Substitution analysis of a nanobody designed against DNA polymerase V

Target, DNA polymerase V from Enterobacteriaceae (possibly a single domain): MPRKSEVGAAFRAAIELNPKGYKCLRTTDFVRELRARNWPFNNSDANAWIRRYQPDFVDKTEGEGDNRYWILRNMGRVH

Starting nanobody, numbered sequentially along the chain: EVQLVESGGGLVQAGGSLRLSCAASGFTFSIANMYWYRQAPGKEREWVAAIYSNGEIAYADSVKGRFTISRDNSKNTVYLQMNSLKPEDTAVYYCNVLWLRDGLPIADYWGQGTQVTVSS

Folding the sequences together gives this model.
């Protein structure tokens, strides 16, 4: 069984900066990094992991499908 | 108790074909994600193919177009059809089931493995 640290490492490796400077990733990029570490998640399993363990990333996808666009939410917001 | 028993390995010439079988018991087969891995001497175990509970299939790049994973839920069996075999495919092949909850691995089970040897 792959180690839990390898899943987190794959997630961090999939993070990019978008043109506005926000941290973001696509589900398929996370799946690619997981595959490189012998973790053959599909998009559904990868999305479930993000929802559970990366709650500061929000799903900003426009449209349907399981290849989601995840963006790190702005922690500096006033209420 | 979960049991996975691989069969169908053997010696084959390069360019040949083999079909591996994995007979499964002790769990609800139809809802399981099933995987094939392989391990060559002196190397780490590597993923080969996956068949997911939703019917989705995926392959490692090194075997795409040559290997086909399938399952027969009536026989609780997963298969790996290996065509156009190369000496680099020589390994012990393992059947695996992995249980996930919210993407977290909570248990995995492995078969004993079956040897595949591809001669040049």
């Amino acid at each position: 069984m792959p180690r839990k640290s390898e899943v987190g490492a794959a997630f961090r490796a999939a993070i990019e900066l978008n043109p506005k400077g926000y941290k973001c990733l696509r589900t398929t990029d996370f799946v690619r990094e997981l595959r490189a570490r012998n973790w053959p998640f599909n998009n559904s399993d990868a999305n479930a992991w993000i929802r559970r363990y990366q709650p500061d990333f929000v799903d900003k996808t426009e449209g349907e499908g399981d290849n989601r666009y995840w963006i790190l939410r702005n922690m500096g917001r006033v209420h | 108790e979960v049991q996975l028993v691989e069969s169908g390995g053997g010696l084959v010439q390069a360019g040949g074909s083999l079909r591996l079988s994995c007979a499964a018991s002790g769990f609800t087969f139809s809802i399981a994600n099933m995987y094939w891995y392989r391990q060559a001497p002196g190397k780490e175990r590597e993923w080969v193919a996956a068949i997911y509970s939703n019917g989705e299939i995926a392959y490692a790049d090194s075997v795409k177009g040559r290997f086909t994973i399938s399952r027969d839920n009536s026989k609780n069996t997963v298969y790996l059809q290996m065509n156009s075999l190369k000496p680099e495919d020589t390994a012990v092949y393992y059947c695996n089931v992995l249980w996930l909850r919210d993407g977290l691995p909570i248990a995995d089970y492995w078969g004993q493995g079956t040897q595949v040897t591809v001669s040049s």

Structures and binding changes alike came from a computational model assessing predicted interfaces; none was measured.

(1) The main finding for p.Glu56Thr, p.Leu104Phe, p.Pro105Arg and p.Asp108Pro was that they greatly weakened the predicted interaction relative to the parent, here the starting design. In the parent's CDR3, Leu104 lay against target Lys4 and Tyr53, and Pro105 against target Trp39. The candidate could not be placed reliably, so its contacts were unknown.

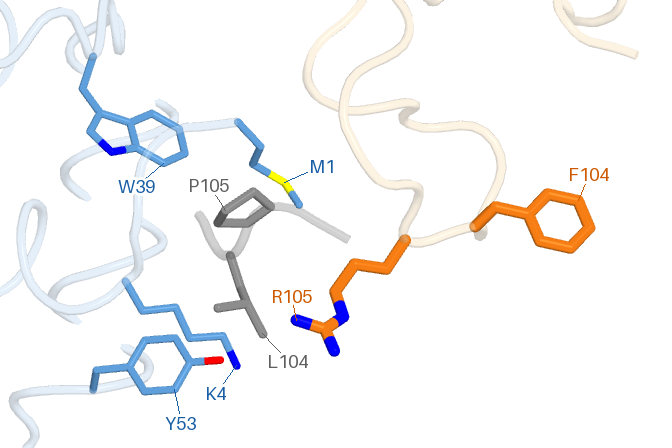
p.Leu104Phe and p.Pro105Arg overlaid on the parent's pose, with old side chains gray, new ones orange, and target Met1, Lys4, Trp39 and Tyr53 blue. Throughout, dashed lines are the polar contacts of just the one model drawn; the text goes by what most predictions agree on, which may be fewer bonds.

(2) Following p.Tyr52His, p.Leu100Lys and p.Asp108Trp, the complex showed severely impaired predicted binding and no dependable geometry. In CDR2, Tyr52 had hydrogen-bonded to the target's Pro40 backbone and rested on its Phe41 and Asn42. The smaller, more polar histidine may have covered this loop poorly, although its effect was not isolated.

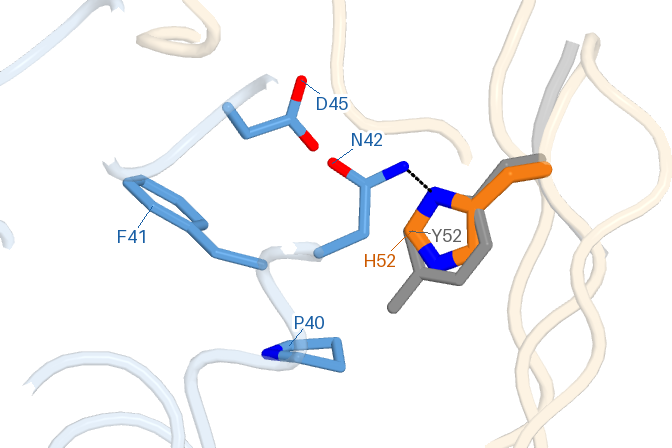
p.Tyr52His with target Pro40, Phe41, Asn42 and Asp45.

(3) Due to p.Gly103His, p.Ala107Thr and p.Asp108Asn, the modelled interaction was undermined. The binder shifted, and its residues 103 and 104 formed backbone hydrogen bonds with target Arg52. These apparently did not make up for losing the salt bridge from binder Asp102 to that arginine and the packing of binder Leu104 against target Tyr53.

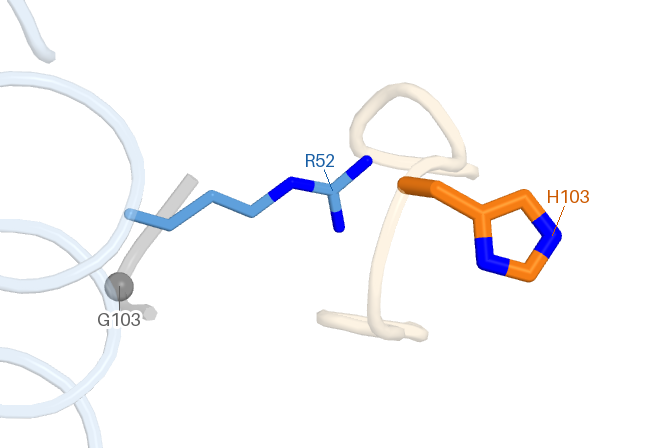
p.Gly103His with target Arg52, the parent overlaid on the candidate's pose.

(4) Once p.Tyr52Val, p.Asp102Glu, p.Leu104Tyr and p.Pro105Tyr were introduced, the nanobody was predicted to be a far weaker binder. No trustworthy arrangement emerged. Valine removed the ring that had met target Phe41 and Asn42, while replacing the proline beside target Trp39 may have loosened CDR3.

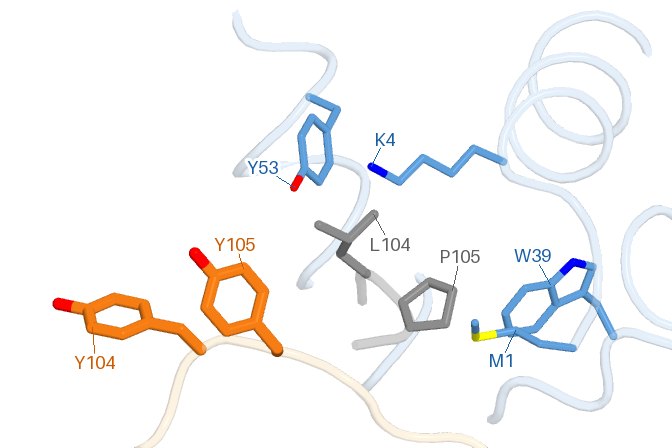
p.Leu104Tyr and p.Pro105Tyr on the parent's pose, with target Lys4, Trp39 and Tyr53.

(5) When edited by p.Glu56Asp, p.Leu98Phe and p.Leu104Tyr, the nanobody was expected to bind less strongly. Binder Asp56 and Tyr104 kept their predecessors' partners, but Phe98 exchanged target Trp39 for Met1 and Pro40, and framework Arg45 lost its backbone hydrogen bond to target Asn38. The added bulk at position 98 was a plausible cause.

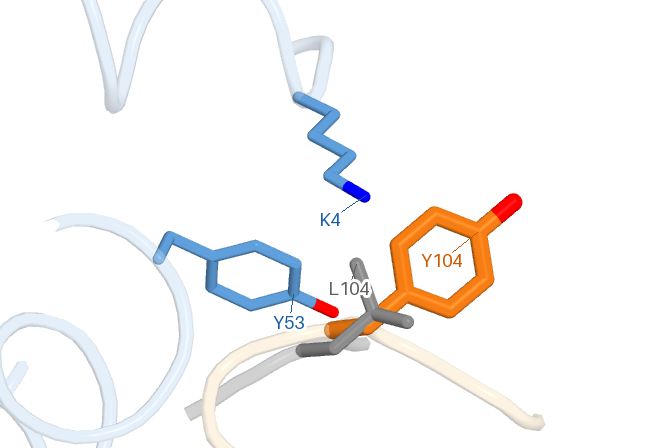
p.Leu104Tyr with target Lys4 and Tyr53.

(6) The point to note about p.Asn54Gln, p.Leu98Glu, p.Gly103Tyr and p.Ala107Gly was that they sharply weakened the computed interaction. The binding mode became uncertain. On the parent's geometry, Glu98 would have put a charge against target Trp39, and Tyr103 might have crowded the target helix bearing Ala48 and Trp49.

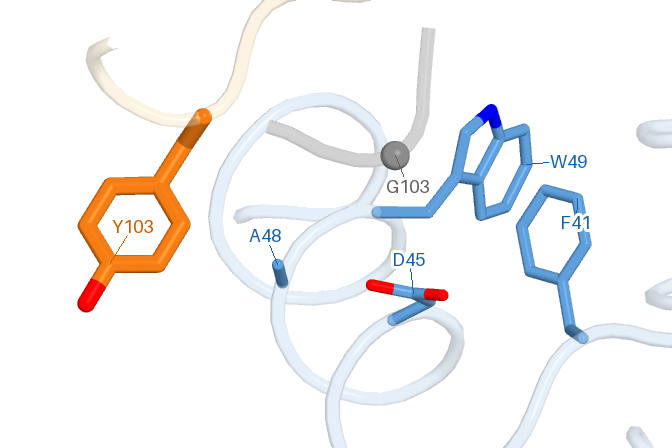
p.Gly103Tyr on the parent's pose, with target Phe41, Asp45, Ala48 and Trp49.

(7) Following p.Tyr35Lys, p.Leu98Pro, p.Leu100Asp and p.Leu104Gln, predicted binding was heavily impaired, and the complex could not be modelled with confidence. All four original side chains had packed against the target, including Tyr35 of CDR1 on target Pro40. Charged or polar replacements and a backbone-restricting proline probably suited that packing poorly.

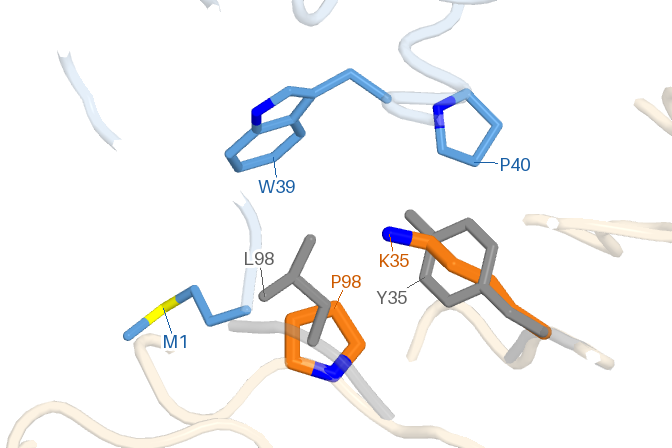
p.Tyr35Lys and p.Leu98Pro on the parent's pose, with target Met1, Trp39 and Pro40.

(8) Under p.Asn33Ser, p.Tyr52Phe, p.Glu56Asp and p.Leu104His, the predicted interaction was essentially undisturbed, and the parent was retained. Binder Phe52 gave up the hydrogen bond to target Pro40 but packed along Pro40, Phe41 and Asn42, suggesting that the ring mattered more than the hydroxyl. Binder Asn54 gained a hydrogen bond to target Asn42, while binder Asp102 lost its salt bridge.

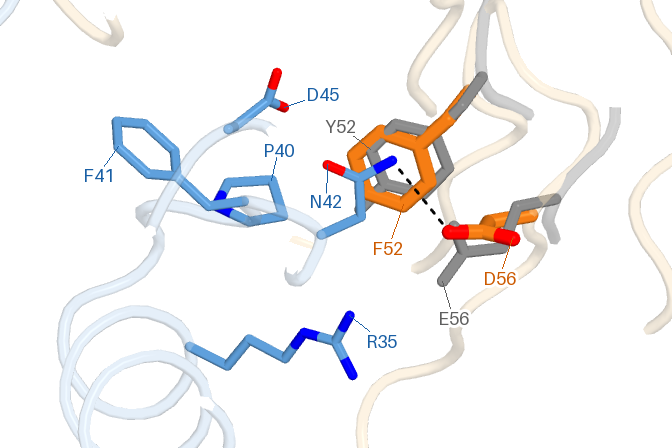
p.Tyr52Phe and p.Glu56Asp with target Pro40, Phe41 and Asn42.

(9) Once p.Tyr35His, p.Tyr52Ser, p.Asp102Tyr and p.Asp108Tyr were introduced, the nanobody became a much weaker binder in the model, with no settled placement. Both binder tyrosines that engaged target Pro40 were gone, as was the carboxylate paired with target Arg52. Any of these losses could have contributed.

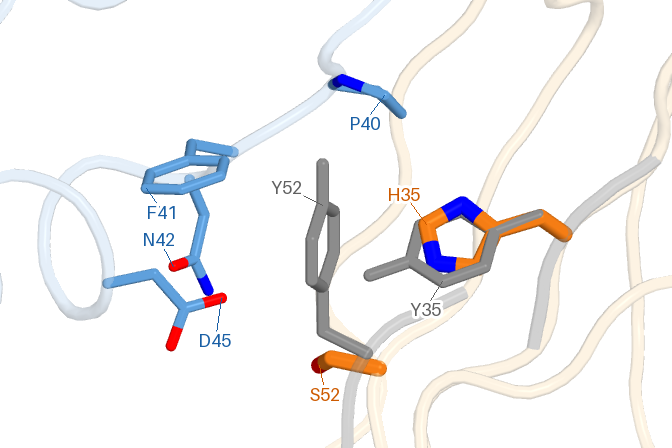
p.Tyr52Ser and p.Tyr35His on the parent's pose, with target Pro40, Phe41 and Asn42.

(10) When edited by p.Asn54Lys, p.Tyr59Trp, p.Gly103Tyr and p.Pro105Ala, the nanobody was predicted to bind far less strongly. Its contacts could not be assigned. As in candidate 6, a large ring replaced a glycine that had only grazed the target, which again suggested limited room there.

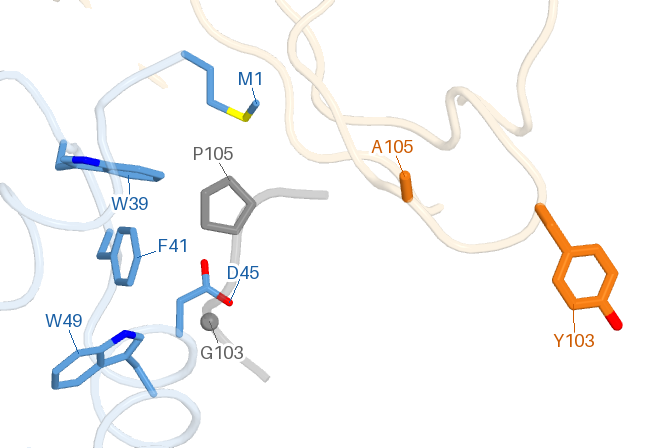
p.Gly103Tyr and p.Pro105Ala on the parent's pose, with target Trp39, Phe41 and Trp49.

(11) The key result for p.Tyr52Arg, p.Asp102Tyr and p.Ala107Leu was that they greatly weakened the modelled interaction, leaving the binder's orientation unresolved. A flexible, charged arginine was probably a poor stand-in for the flat ring against target Phe41, and binder Tyr102 could not reproduce the salt bridge to target Arg52.

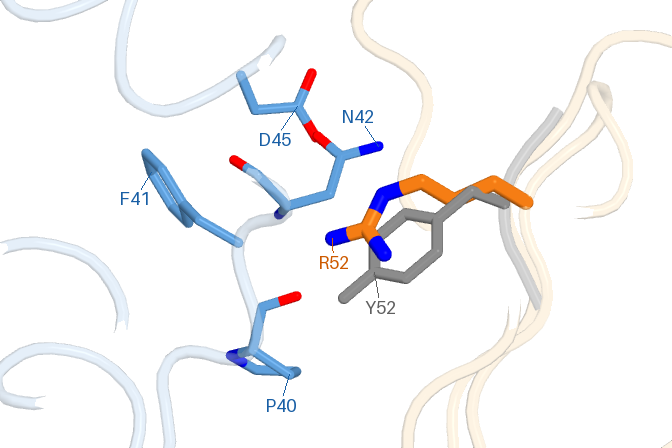
p.Tyr52Arg on the parent's pose, with target Pro40, Phe41 and Asn42.

(12) Following p.Tyr52Trp, p.Leu100Ser and p.Asp102Val, the complex showed severely impaired computed binding and no reliable structure. Tryptophan kept an aromatic surface but may have been too large for the target loop. The other substitutions removed the side chains that had met target Asp45 and Arg52, so the cause remained open.

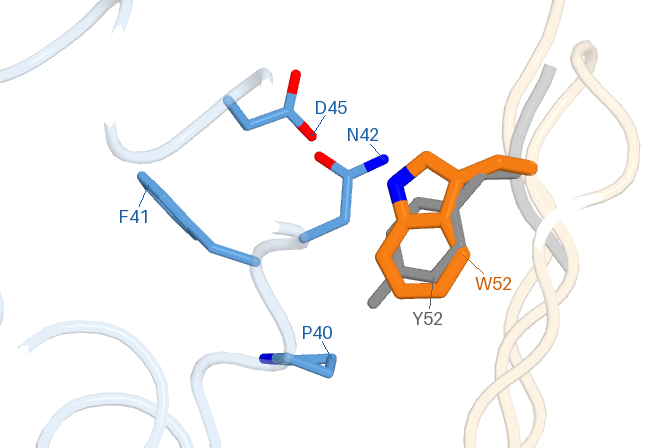
p.Tyr52Trp on the parent's pose, with target Pro40, Phe41, Asn42 and Asp45.

(13) Due to p.Tyr52Phe, p.Ala58Asp, p.Leu104Ala and p.Pro105Leu, the predicted interaction was reinforced, and this candidate became the parent. In CDR2, Asp58 formed a salt bridge with target Arg35, where alanine had made no stable contact. The binder shifted: Ala104 settled against target Arg52, which binder Asp102 released, and Leu105 only brushed the target. Binder Tyr35 and Asn54 gained hydrogen bonds to the target's Pro40 backbone and Asn42, respectively, and framework Tyr37 took over from Leu98 on target Trp39. The new charge pair plausibly helped, but was not tested alone.

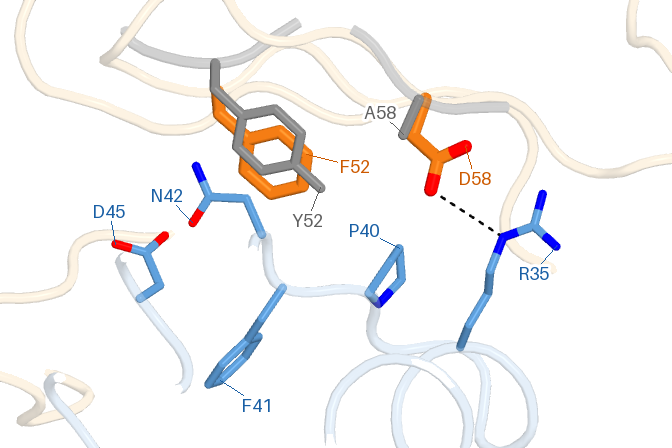
p.Tyr52Phe and p.Ala58Asp with target Arg35, Pro40, Phe41 and Asn42.

(14) Once p.Tyr35Leu, p.Asp58Tyr, p.Gly103Leu and p.Asp108Ser were introduced, the nanobody was predicted to be a far weaker binder than its new parent. It could not be positioned with confidence. The substitutions removed the groups that had bonded to target Pro40 and Arg35, and Leu103 may have crowded the target helix.

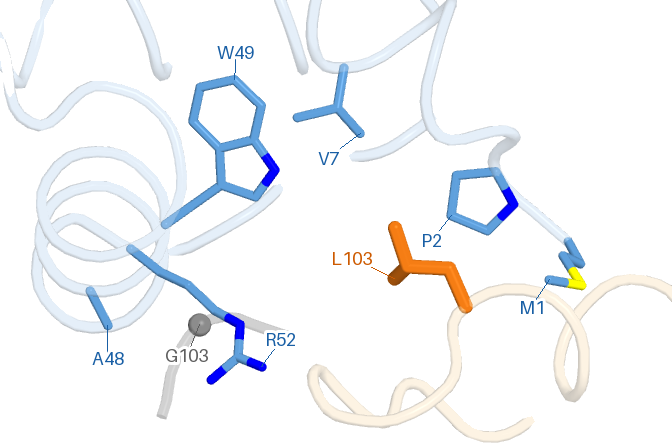
p.Gly103Leu on the parent's pose, with target Ala48, Trp49 and Arg52.

(15) When edited by p.Asn33Val, p.Phe52Ser, p.Arg101Lys and p.Asp108Trp, the nanobody was expected to bind much less strongly, and no credible complex was obtained. Valine could not keep the hydrogen bond from binder Asn33 to target Asp45, and serine was presumably too small to cover target Pro40 through Asn42.

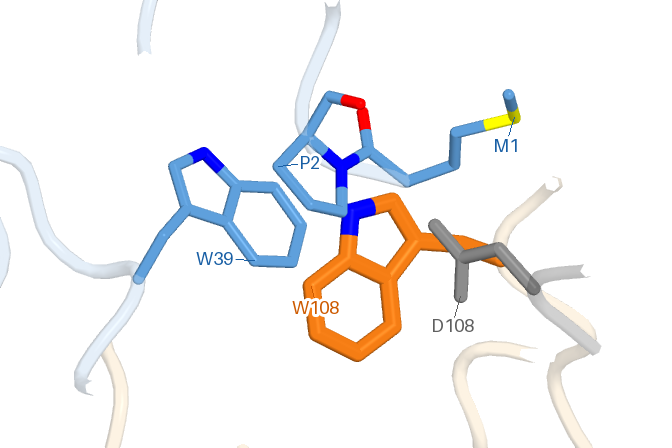
p.Asp108Trp on the parent's pose, with target Met1, Pro2 and Trp39.

(16) The main finding for p.Phe52Tyr, p.Leu100Ile and p.Ala104Glu was that they greatly weakened the predicted interaction. Locally, binder Tyr52 regained its hydrogen bond, Ile100 kept leucine's partners, and Glu104 formed a salt bridge with target Arg52. Elsewhere, binder Tyr37 lost its packing on target Trp39, and binder Asn54 and Tyr59 lost hydrogen bonds to target Asn42 and Arg35, respectively. These mixed changes did not readily explain so large a decline.

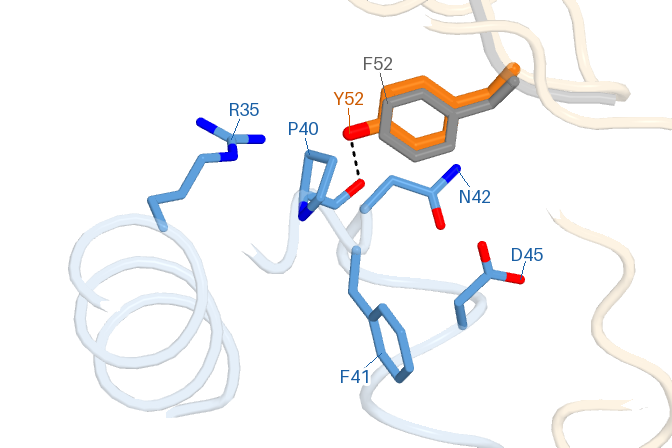
p.Phe52Tyr with target Arg35, Pro40, Phe41 and Asn42.

(17) Following p.Phe29Val, p.Asn54Asp and p.Asn96Tyr, the complex showed improved predicted binding, and the candidate became the parent. At the base of CDR3, Tyr96 reached target Met1 and Trp39, where asparagine had made no lasting contact, while framework Trp110 left that tryptophan. Binder Asp54 kept the hydrogen bond to target Asn42, and Val29 remained outside the interface. Binder Glu56 no longer sat near the like-charged target Asp66, so either added packing or reduced repulsion could have helped.

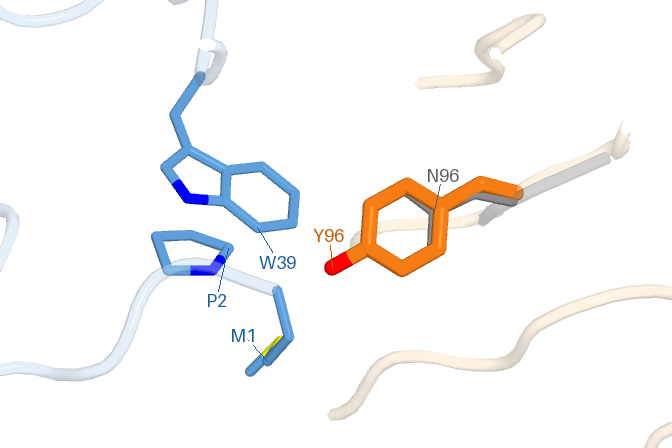
p.Asn96Tyr with target Met1, Pro2 and Trp39.

(18) Due to p.Met34Ser, p.Phe52Tyr, p.Tyr96Asn and p.Trp99Arg, the modelled interaction was reinforced, and all four were carried forward. The restored Asn96 traded tyrosine's packing for a hydrogen bond to target Arg3. Binder Leu98 and Leu105 also packed against that arginine, the latter reaching target Lys4 as well, so closer engagement of the target's N-terminal segment may have underlain the gain. Binder Ser34 and Arg99 made no persistent contacts, and any effect of theirs was presumably indirect. Binder Tyr52 lay on target Phe41 and Asn42, suggesting that tyrosine alone had not caused the decline in candidate 16.

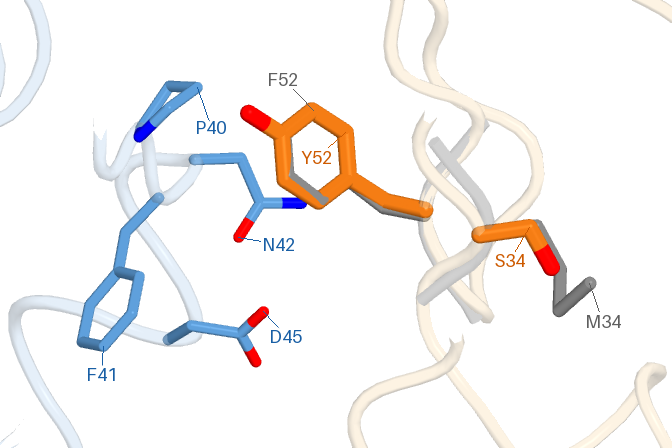
p.Phe52Tyr and p.Met34Ser with target Pro40, Phe41, Asn42 and Asp45.

(19) Once p.Tyr52Phe, p.Asp54Asn, p.Ala104Phe and p.Leu105Pro were introduced, the nanobody was computed to be a far weaker binder. The two CDR2 positions kept their partners, but binder Phe104 moved from target Arg52 to Tyr53, and Pro105 left target Arg3 and Lys4 for Met1. Binder Asn96 and Leu98 also released target Arg3, and binder Glu56 again approached target Asp66. The pattern pointed to the CDR3 substitutions without isolating them.

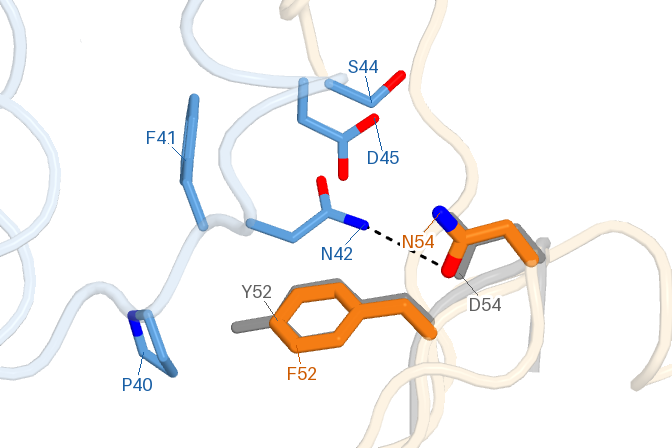
p.Tyr52Phe and p.Asp54Asn with target Pro40, Phe41 and Asn42.

Candidate 18 was the best design overall, with far stronger predicted binding than the start and a confidently modelled interface. Its net substitutions were p.Phe29Val, p.Met34Ser, p.Asn54Asp, p.Ala58Asp, p.Trp99Arg, p.Leu104Ala and p.Pro105Leu.

Final sequence: EVQLVESGGGLVQAGGSLRLSCAASGFTVSIANSYWYRQAPGKEREWVAAIYSDGEIDYADSVKGRFTISRDNSKNTVYLQMNSLKPEDTAVYYCNVLRLRDGALIADYWGQGTQVTVSS

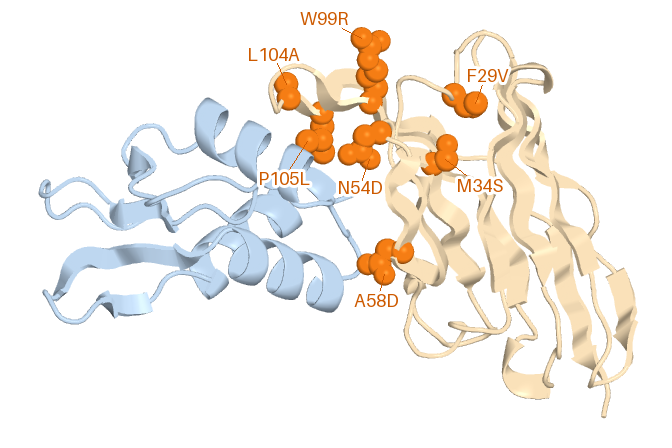
The final complex, with the target pale blue, the binder pale orange and side chains differing from the start as orange spheres.

The predictions favored a binder that held the target loop from Asn38 to Asn42 with aromatic side chains: Tyr35, framework Tyr37 and Trp47, and tyrosine or phenylalanine at position 52. Around this core, they favored hydrogen-bonding residues at binder positions 54 and 56 for target Asn42, and carboxylates at 58 and 61 for target Arg35. In the preferred CDR3, Leu100 covered target Phe41 and Asp45, a small Ala104 lay against target Arg52, and Asn96, Leu98, Leu105 and Asp108 met target Arg3 with a hydrogen bond, aliphatic packing and a salt bridge.

Because substitutions always came in groups, the cautions were inferences from recurring patterns. The predictions disfavored binders that replaced Tyr35, Leu98, Leu100 or Asp108, enlarged Gly103, or carried histidine, valine, serine, arginine or tryptophan at position 52.